# Reading an Antibody Interface on UspA

## The target surface

The target was the universal stress protein UspA from Halobacteria. The binder, an antibody Fv with a heavy chain (H:) and a light chain (L:), covered a mostly helical face of it. That face was rich in charge, with acidic and basic side chains close together and small or greasy residues between them. Both the structures and the binding effects described here were computed, not measured, and any of them could be wrong.

Target sequence: MHMLIRVLVPAVDSSEAISTARYALDRMIGIGDGVSTAFDYYKTLDESTARYRDHPRYDGLDPALPLQSETGRQLLEDAVETQEAWFRGTLDKLRVKLESLDCESVMDDVDLTRFDCYRLGQFAGPSVWIYDQHGAGLRSRSAVEQHLDHNSDDEFWVVPADVHY

Starting binder, heavy and light chains: VH: EVQLVQSGAEVKKPGESLKISCQAFGYISTNLYIEWIRQMPGQGLEWIGLIVSEADYINYNENFKGQATLSADKSSSTAYLQWSSLKASDTAMYFCARLKYDILKGTIESYWGQGTMVTVSS VL: DVVMTQTPLSLPVTPGEPASISCTSGQSLLSSSGNNLLHWYLQKPGQSPKLLIYKASNRASGVPDRFSGSGSGTDFTLKISRVEAEDVGVYFCSQTLNYRRTFGQGTKLEIK

Computed backbone of the complex, before any changes:
Amino acid sequence: MHMLIRVLVPAVDSSEAISTARYALDRMIGIGDGVSTAFDYYKTLDESTARYRDHPRYDGLDPALPLQSETGRQLLEDAVETQEAWFRGTLDKLRVKLESLDCESVMDDVDLTRFDCYRLGQFAGPSVWIYDQHGAGLRSRSAVEQHLDHNSDDEFWVVPADVHY
Amino acid sequence: EVQLVQSGAEVKKPGESLKISCQAFGYISTNLYIEWIRQMPGQGLEWIGLIVSEADYINYNENFKGQATLSADKSSSTAYLQWSSLKASDTAMYFCARLKYDILKGTIESYWGQGTMVTVSS
Amino acid sequence: DVVMTQTPLSLPVTPGEPASISCTSGQSLLSSSGNNLLHWYLQKPGQSPKLLIYKASNRASGVPDRFSGSGSGTDFTLKISRVEAEDVGVYFCSQTLNYRRTFGQGTKLEIK
């Protein structure tokens, strides 16, 4: 399965933004200290083999976008909206399922209820689209806003990455 | 900037089905966040539902469940509203729309398609 | 679903005079972040609705300063300080408290 995540990094130019993002992405695929295996592998859009690079909607998309640019803001806002919609939809599904669950169906994982619960609790993985320069998930609009406010002197960049899981 | 362009007006008979398209321009990401709203002649606005394609999220107005179906084609940045078994009372202007927050400015922008007039008559 | 109620439903106004439209909701629209998730739209004849006011009191881009919004919780007001001929149309309030948007019935503003 593939998804396009956004790594939100402070940097002075696009080259530094990509390098900083790749450092965080390496940690997400199990490279480095204190790492997780949230994803199997990643591609940044500057790579010739990136899945999204040749997609018609992403044709000509820069591999790193200043957050101050319209494109950078759109990519970040779209990810916030996606996370909110996913969480709300999954929570609504669980509310309905909890009314009718029986032990055998949950233990057999027939309707993937346990999987939904696990994904609601993740800070890195297929339910998180936004990460900071350290590979930590920014799961809500509030989390993103607090991160930007805490580092208000920094110029931020959005680095999209195609990840596999 | 986002621009939403809808398919043209349609004249239908009762019992026929409908498929309206809404193509998004200026939408940089693959995520289609599109709501559908209809307006019967001389009347107010009725929310039909919302699709957020990247999240596999669809939410319907309970009054239209079983009649309305929302879908999206991410590769063409196009959202669809399908309506099964039309009735004369489904005669309305159908809009697609997007409400978009600007995370840096804290502002809201609203984009609407031009509307698709659907007339259902015998 | 959150019921939205507008008054008046019809509002004939003499040009240059003020106008006021009320919107009440069946439940508080104040979010946990302190934002009132209430918005005002104008639909001019033959057009799609356009955003006038967002989050109860903020003017959308390009909206003249004669438009103002106020209120909190369940009670909201749109005011036009001096109505102009171009202001004719139907005004809607709308809420976005949860991903199930609802609208007021609409207020038709006409020039006397």

Residues are numbered sequentially along each chain as shown, not by an antibody scheme.

One helical stretch of the target, from Glu70 to Gly89, supplied much of the site. Its acids Asp78, Glu81 and Glu84 lay near the basic Arg73 and Arg88, and Ala85 offered a small, flat patch. Arg57 and Arg141 added positive charge from other helices. In the starting model, CDR-H1 and CDR-H2 lay along this stretch, CDR-H3 reached toward Arg73 and Arg141, and CDR-L3 touched the end near Arg88. The starting binder was the first baseline.

## CDR-L3 and the tip of CDR-H3

The first candidate carried L:N98Y. L:Asn98, in CDR-L3, made only marginal contact with target Arg88. My guess is that L:N98Y weakened binding, so the baseline stayed as it was. The new Tyr had no steady contact with the target in the model. Elsewhere, H:Tyr101 gained a hydrogen bond to Glu145, while the backbone of H:Ile28 lost one to Gln74. A likely reason is size: the larger ring added bulk without finding a partner.

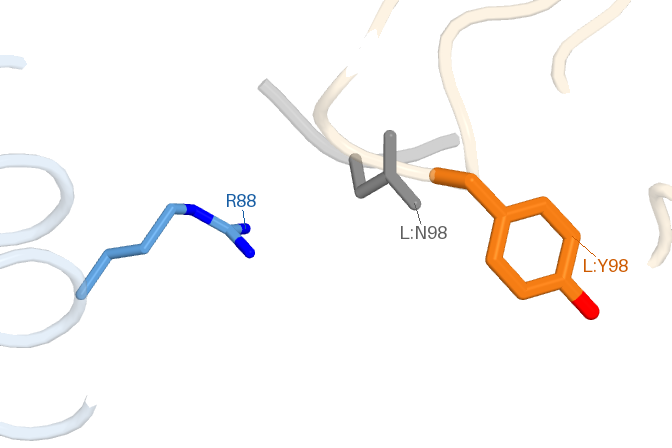
Close-up of L:N98Y, with the old side chain in gray, the new one in orange and target Arg88 in blue. These views use one predicted model apiece and draw its polar contacts as dashes; the text goes by what most predictions agree on, which may be fewer bonds.

The next candidate was H:Y101R, in CDR-H3. The old Tyr packed against target Arg141. What was modeled in this case was H:Y101R, and it appeared to enhance binding to the target; the change was carried forward into a new baseline. H:Arg101 still packed against Arg141, now with two positive charges close together. Nearby, H:Ile103 gained packing on Arg73, while the backbone hydrogen bond from H:Ile28 to Gln74 was lost. The contacts do not explain the gain, since like charges side by side would normally be a cost.

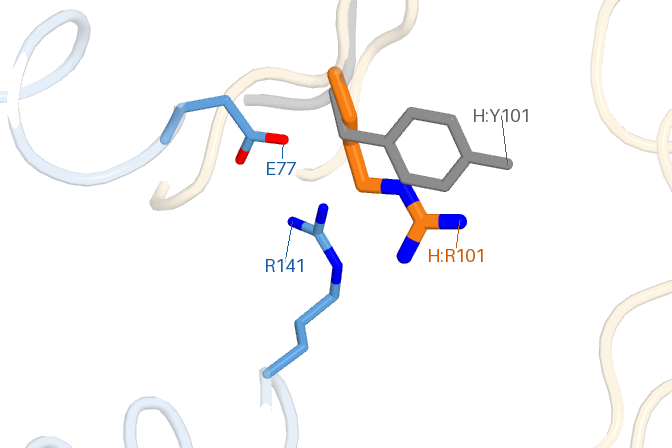
Close-up of H:Y101R, with target Glu77 and Arg141.

The same position was then changed again, by H:R101D. This replaced the Arg that packed on Arg141 with an acid. With the running best as the baseline, H:R101D was predicted to lower affinity for the target by a large margin, and H:Arg101 was kept. The model gave no trustworthy placement for the new side chain, so there were no new contacts to read. An acid facing Arg141 might have looked attractive, but the acids of the neighboring helix, Glu77 and Glu81 among them, may have repelled it.

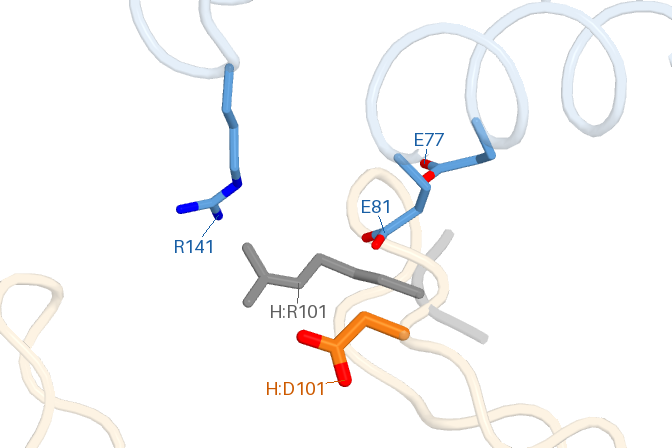
Close-up of H:R101D, with target Glu77, Glu81 and Arg141.

Back in CDR-L3, the candidate was L:Y99W. In the baseline, L:Tyr99 made a hydrogen bond to the backbone of target Ala85 and packed on Ala85 and Arg88. My guess is that L:Y99W left binding about unchanged, and the baseline was not altered. The Trp packed on Glu84 and Ala85, without the hydrogen bond or the contact with Arg88. Both side chains are large and aromatic, which probably let one stand in for the other.

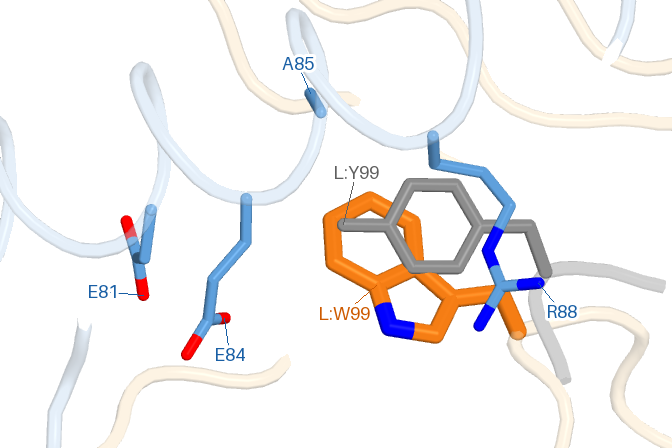
Close-up of L:Y99W, with target Glu81, Glu84, Ala85 and Arg88.

## CDR-H1 and CDR-H3 beside the acids

The next candidate was H:Y33H, in CDR-H1, where the Tyr packed on target Glu81. What was modeled in this case was H:Y33H, and it appeared to leave binding to the target roughly unaffected; the Tyr stayed in the baseline. The His still packed on Glu81 and added a hydrogen bond to it. A smaller ring with a polar contact seems to have made up for a larger ring without one.

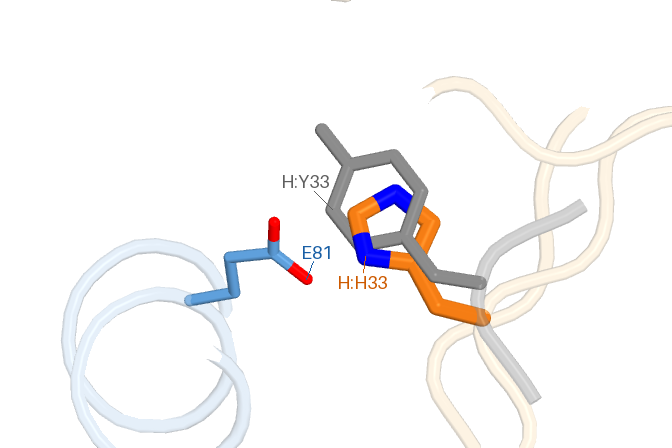
Close-up of H:Y33H, with target Glu81.

H:R98N came next, in CDR-H3. H:Arg98 formed salt bridges with two target acids, Asp78 and Glu81. With the running best as the baseline, H:R98N was predicted to lower affinity for the target, and the Arg was retained. The Asn held no steady contact, and the whole pose shifted. Some contacts appeared elsewhere, including a salt bridge from H:Glu54 to Arg57 and packing of H:Tyr27 on Gln74, while H:Ile28 lost its packing on Thr71. Asn is neutral, so it could not replace the charge pairing with the two acids, which probably mattered more than the new contacts.

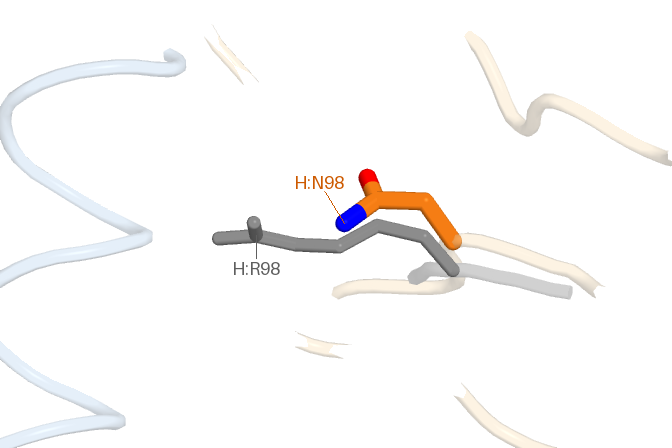
Close-up of H:R98N, with the old binder laid onto the new pose and no target residue close enough to be drawn.

## CDR-H2 over Ala85

The candidate here was H:Y57I. H:Tyr57, in CDR-H2, packed on target Ala85, Arg88 and Gly89. My guess is that H:Y57I weakened binding severely, and the baseline kept its Tyr. No reliable pose came out of the model, so the fate of the Ile is unknown. One plausible reason is the loss of a broad aromatic ring over this patch.

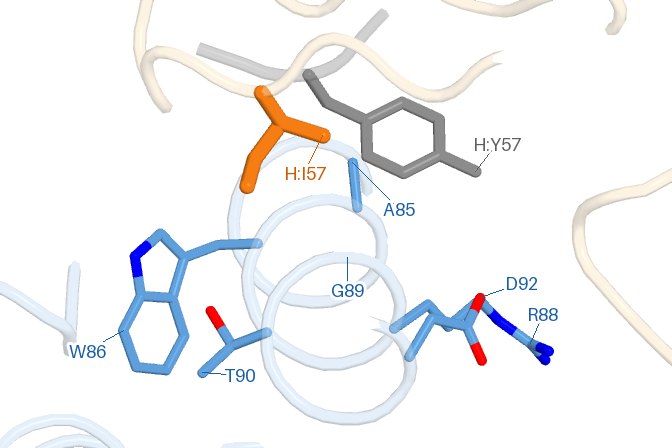
Close-up of H:Y57I, with target Ala85, Trp86, Arg88, Gly89, Thr90 and Asp92.

Two changes were then made together, H:V52R and L:Y99L. H:Val52 packed on Ala85; L:Tyr99 packed on Ala85 and Arg88 and made its hydrogen bond to the Ala85 backbone. What was modeled in this case was H:V52R + L:Y99L, and it appeared to impair binding to the target badly, so neither was adopted. Neither new side chain could be placed with confidence. A long, charged Arg may suit the small Ala85 poorly, and Leu lacks the ring that Tyr and Trp share, but the pair cannot be separated.

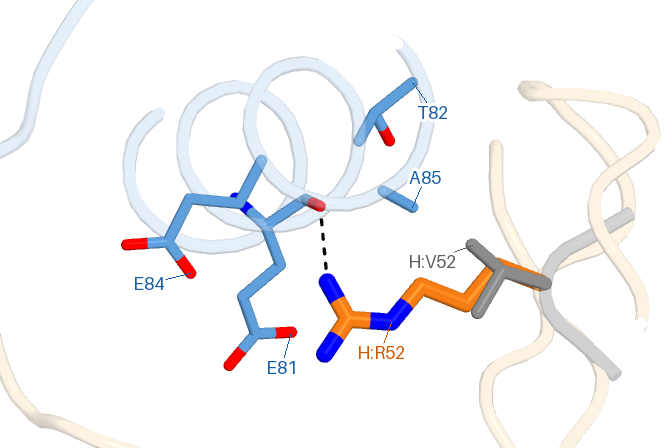
Close-up of H:V52R, with target Glu81, Thr82, Glu84 and Ala85.

## CDR-H3 around Arg73, and CDR-H2 once more

Another pair followed, H:D102F and H:K105E, both in CDR-H3. H:Asp102 formed a salt bridge with target Arg73, while H:Lys105 sat close to the same Arg with a like charge. With the running best as the baseline, H:D102F + H:K105E was predicted to lower affinity for the target greatly, and both original residues stayed. The model offered no dependable position for either replacement. Phe cannot keep the salt bridge, which may have outweighed any benefit of an acid at 105, though the two effects were never tested apart.

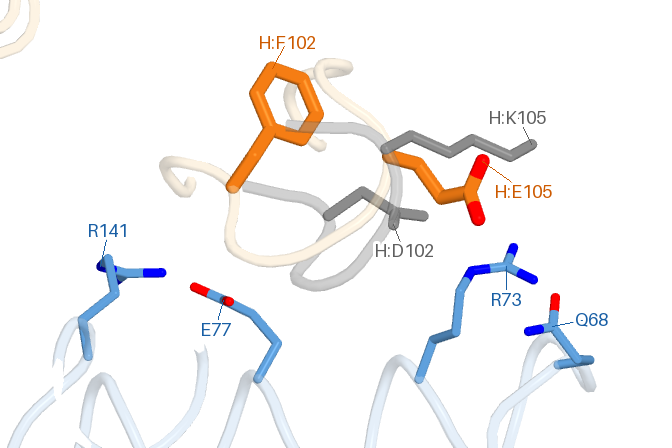
Close-up of H:D102F + H:K105E, with target Gln68, Arg73, Glu77 and Arg141.

H:Tyr57 was changed again, this time by H:Y57K. The Tyr still packed on Ala85, Arg88 and Gly89. My guess is that H:Y57K weakened binding by a wide margin, and the Tyr remained. Again, no clear pose emerged. Lys, like Ile, has no aromatic ring, and its positive charge may also have been unwelcome near Arg88.

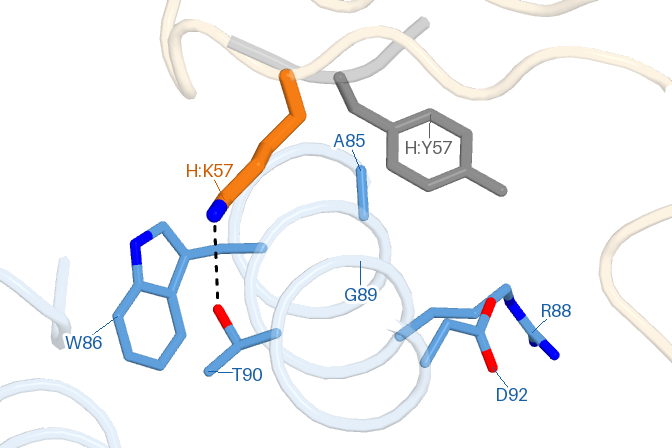
Close-up of H:Y57K, with target Ala85, Trp86, Arg88, Gly89, Thr90 and Asp92.

## CDR-H1 and CDR-H3 changed together

The next candidate joined H:I28E and H:R98V. H:Ile28, in CDR-H1, packed on target Leu61, Thr71, Gln74 and Leu75; H:Arg98 held its salt bridges with Asp78 and Glu81. What was modeled in this case was H:I28E + H:R98V, and it appeared to impair binding to the target heavily, so the baseline stood. The pose was too uncertain to show any new contacts. Val, like Asn before it, cannot pair with the acids, so it may have contributed, but the share owed to the acid at 28 is unknown.

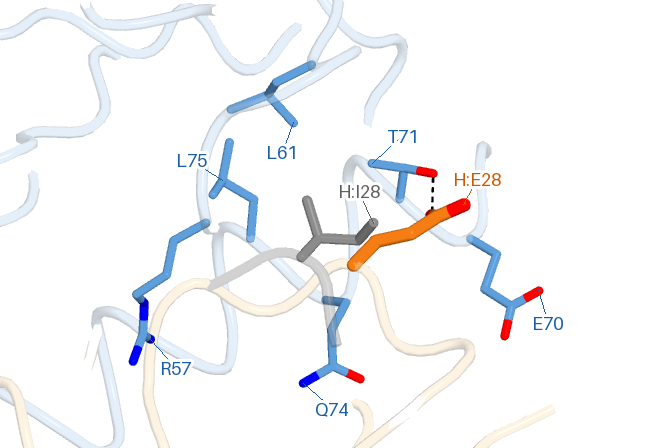
Close-up of H:I28E, with target Arg57, Leu61, Glu70, Thr71, Gln74 and Leu75.

Then came H:N31S with H:K100S. H:Asn31, in CDR-H1, made a hydrogen bond to target Thr82. H:Lys100, in CDR-H3, packed on Gln74 and formed a salt bridge with Asp78. With the running best as the baseline, H:N31S + H:K100S was predicted to raise affinity for the target by a large margin, and both changes entered the new baseline. H:Ser31 made a hydrogen bond to Asp78, while H:Ser100 only grazed Glu81. H:Tyr27 gained packing on Gln74 and Asp78, and H:Ser29 gained a hydrogen bond to the backbone of Arg57; H:Ile28 lost its packing on Thr71. The contacts do not settle why the pair did so well, as a salt bridge was given up, and neither Ser can claim the credit.

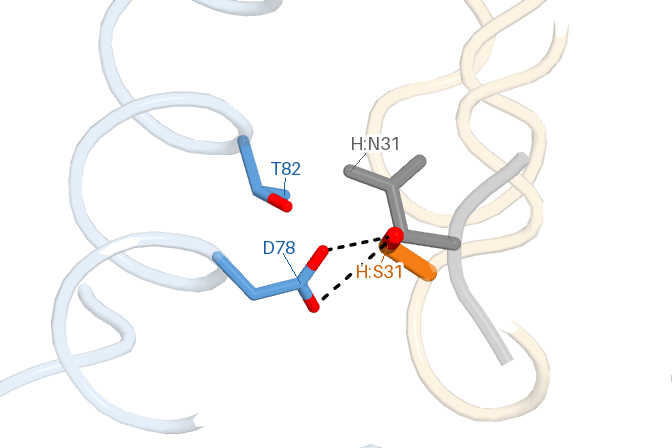
Close-up of H:N31S, with target Asp78 and Thr82.

The following candidate changed CDR-H1 twice, by H:Y27L and H:S31R. H:Tyr27 packed on Gln74 and Asp78, and H:Ser31 made its hydrogen bond to Asp78. My guess is that H:Y27L + H:S31R weakened binding drastically, and neither was kept. The model did not settle on a believable pose. Leu loses the aromatic ring and Arg is much bulkier than Ser, so either could have hurt.

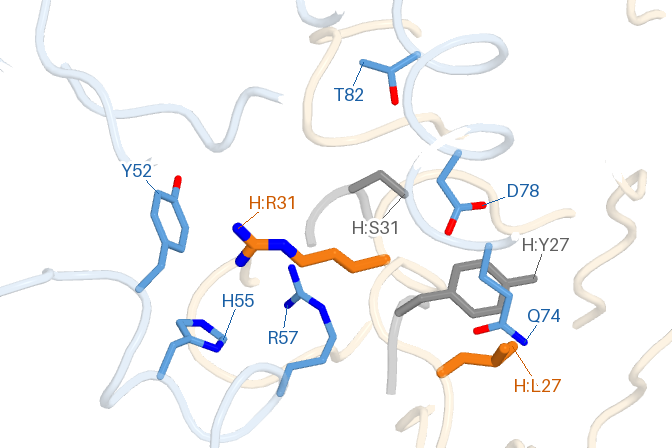
Close-up of H:Y27L + H:S31R, with target Tyr52, His55, Arg57, Gln74, Asp78 and Thr82.

## CDR-H2 with CDR-H3

One more pair combined H:Y57L and H:S100N. H:Tyr57 packed on Ala85, Arg88 and Gly89 as before, and H:Ser100 had only slight contact with Glu81. What was modeled in this case was H:Y57L + H:S100N, and it appeared to impair binding to the target strongly, leaving the baseline in place. No usable pose resulted. The loss of the ring at 57 fits the outcomes with Ile and Lys, but the part played by Asn100 remains open.

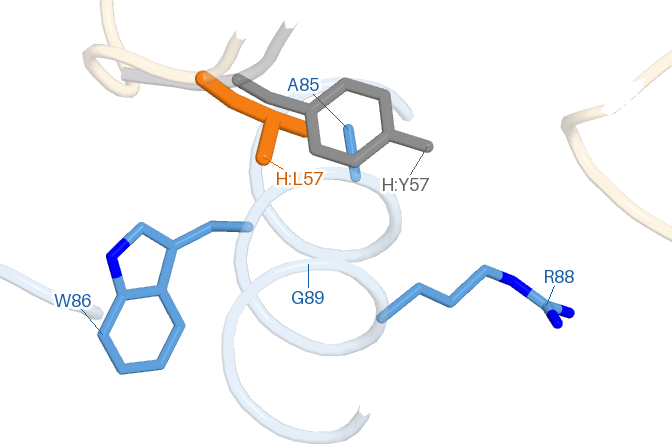
Close-up of H:Y57L, with target Ala85, Trp86, Arg88 and Gly89.

## The best design

The best design was therefore the starting binder with H:Y101R, H:N31S and H:K100S. It was predicted to bind far better than the start, through a confidently modeled interface.

Best design, heavy and light chains: VH: EVQLVQSGAEVKKPGESLKISCQAFGYISTSLYIEWIRQMPGQGLEWIGLIVSEADYINYNENFKGQATLSADKSSSTAYLQWSSLKASDTAMYFCARLSRDILKGTIESYWGQGTMVTVSS VL: DVVMTQTPLSLPVTPGEPASISCTSGQSLLSSSGNNLLHWYLQKPGQSPKLLIYKASNRASGVPDRFSGSGSGTDFTLKISRVEAEDVGVYFCSQTLNYRRTFGQGTKLEIK

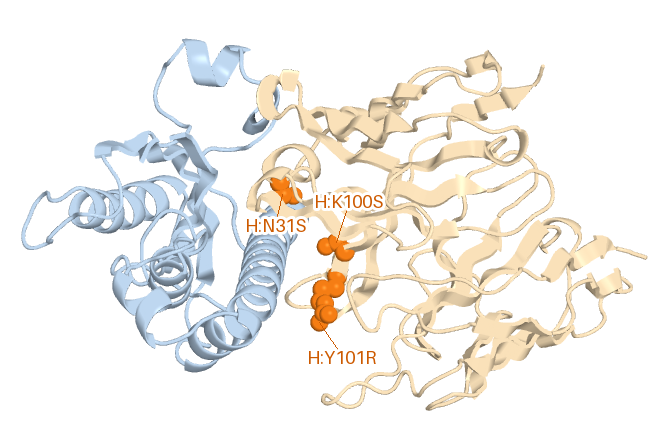
The whole final complex, with the target in pale blue, the binder in pale orange and the side chains that differ from the start as orange spheres.

## What this target wants from a binder

The predictions favored an aromatic ring at H:57, over target Ala85, Arg88 and Gly89. Ile and Lys each failed there alone, and Leu failed in company. They also favored a positive charge at H:98, facing Asp78 and Glu81: Asn alone was worse, and Val was part of a much worse pair. At H:101, Arg was preferred to Tyr, and Asp was strongly disfavored.

Two aromatic positions were more forgiving. Trp served about as well as Tyr at L:99, and His about as well as Tyr at H:33. At L:98, the modest Asn was preferred to a bulky Tyr.

Other lessons are less certain because changes came in pairs. Ser at H:31 and H:100 was strongly favored as a pair. An acid at H:102 to meet Arg73, a small greasy residue at H:52 against Ala85, Ile at H:28 and Tyr at H:27 all look sensible, but none was tested alone. The predictions advise against removing the ring at H:57, giving up the charge at H:98, or placing an acid at H:101. They also show that counting charge pairs is not enough: the best design had lost one salt bridge to Asp78 and held an Arg beside Arg141.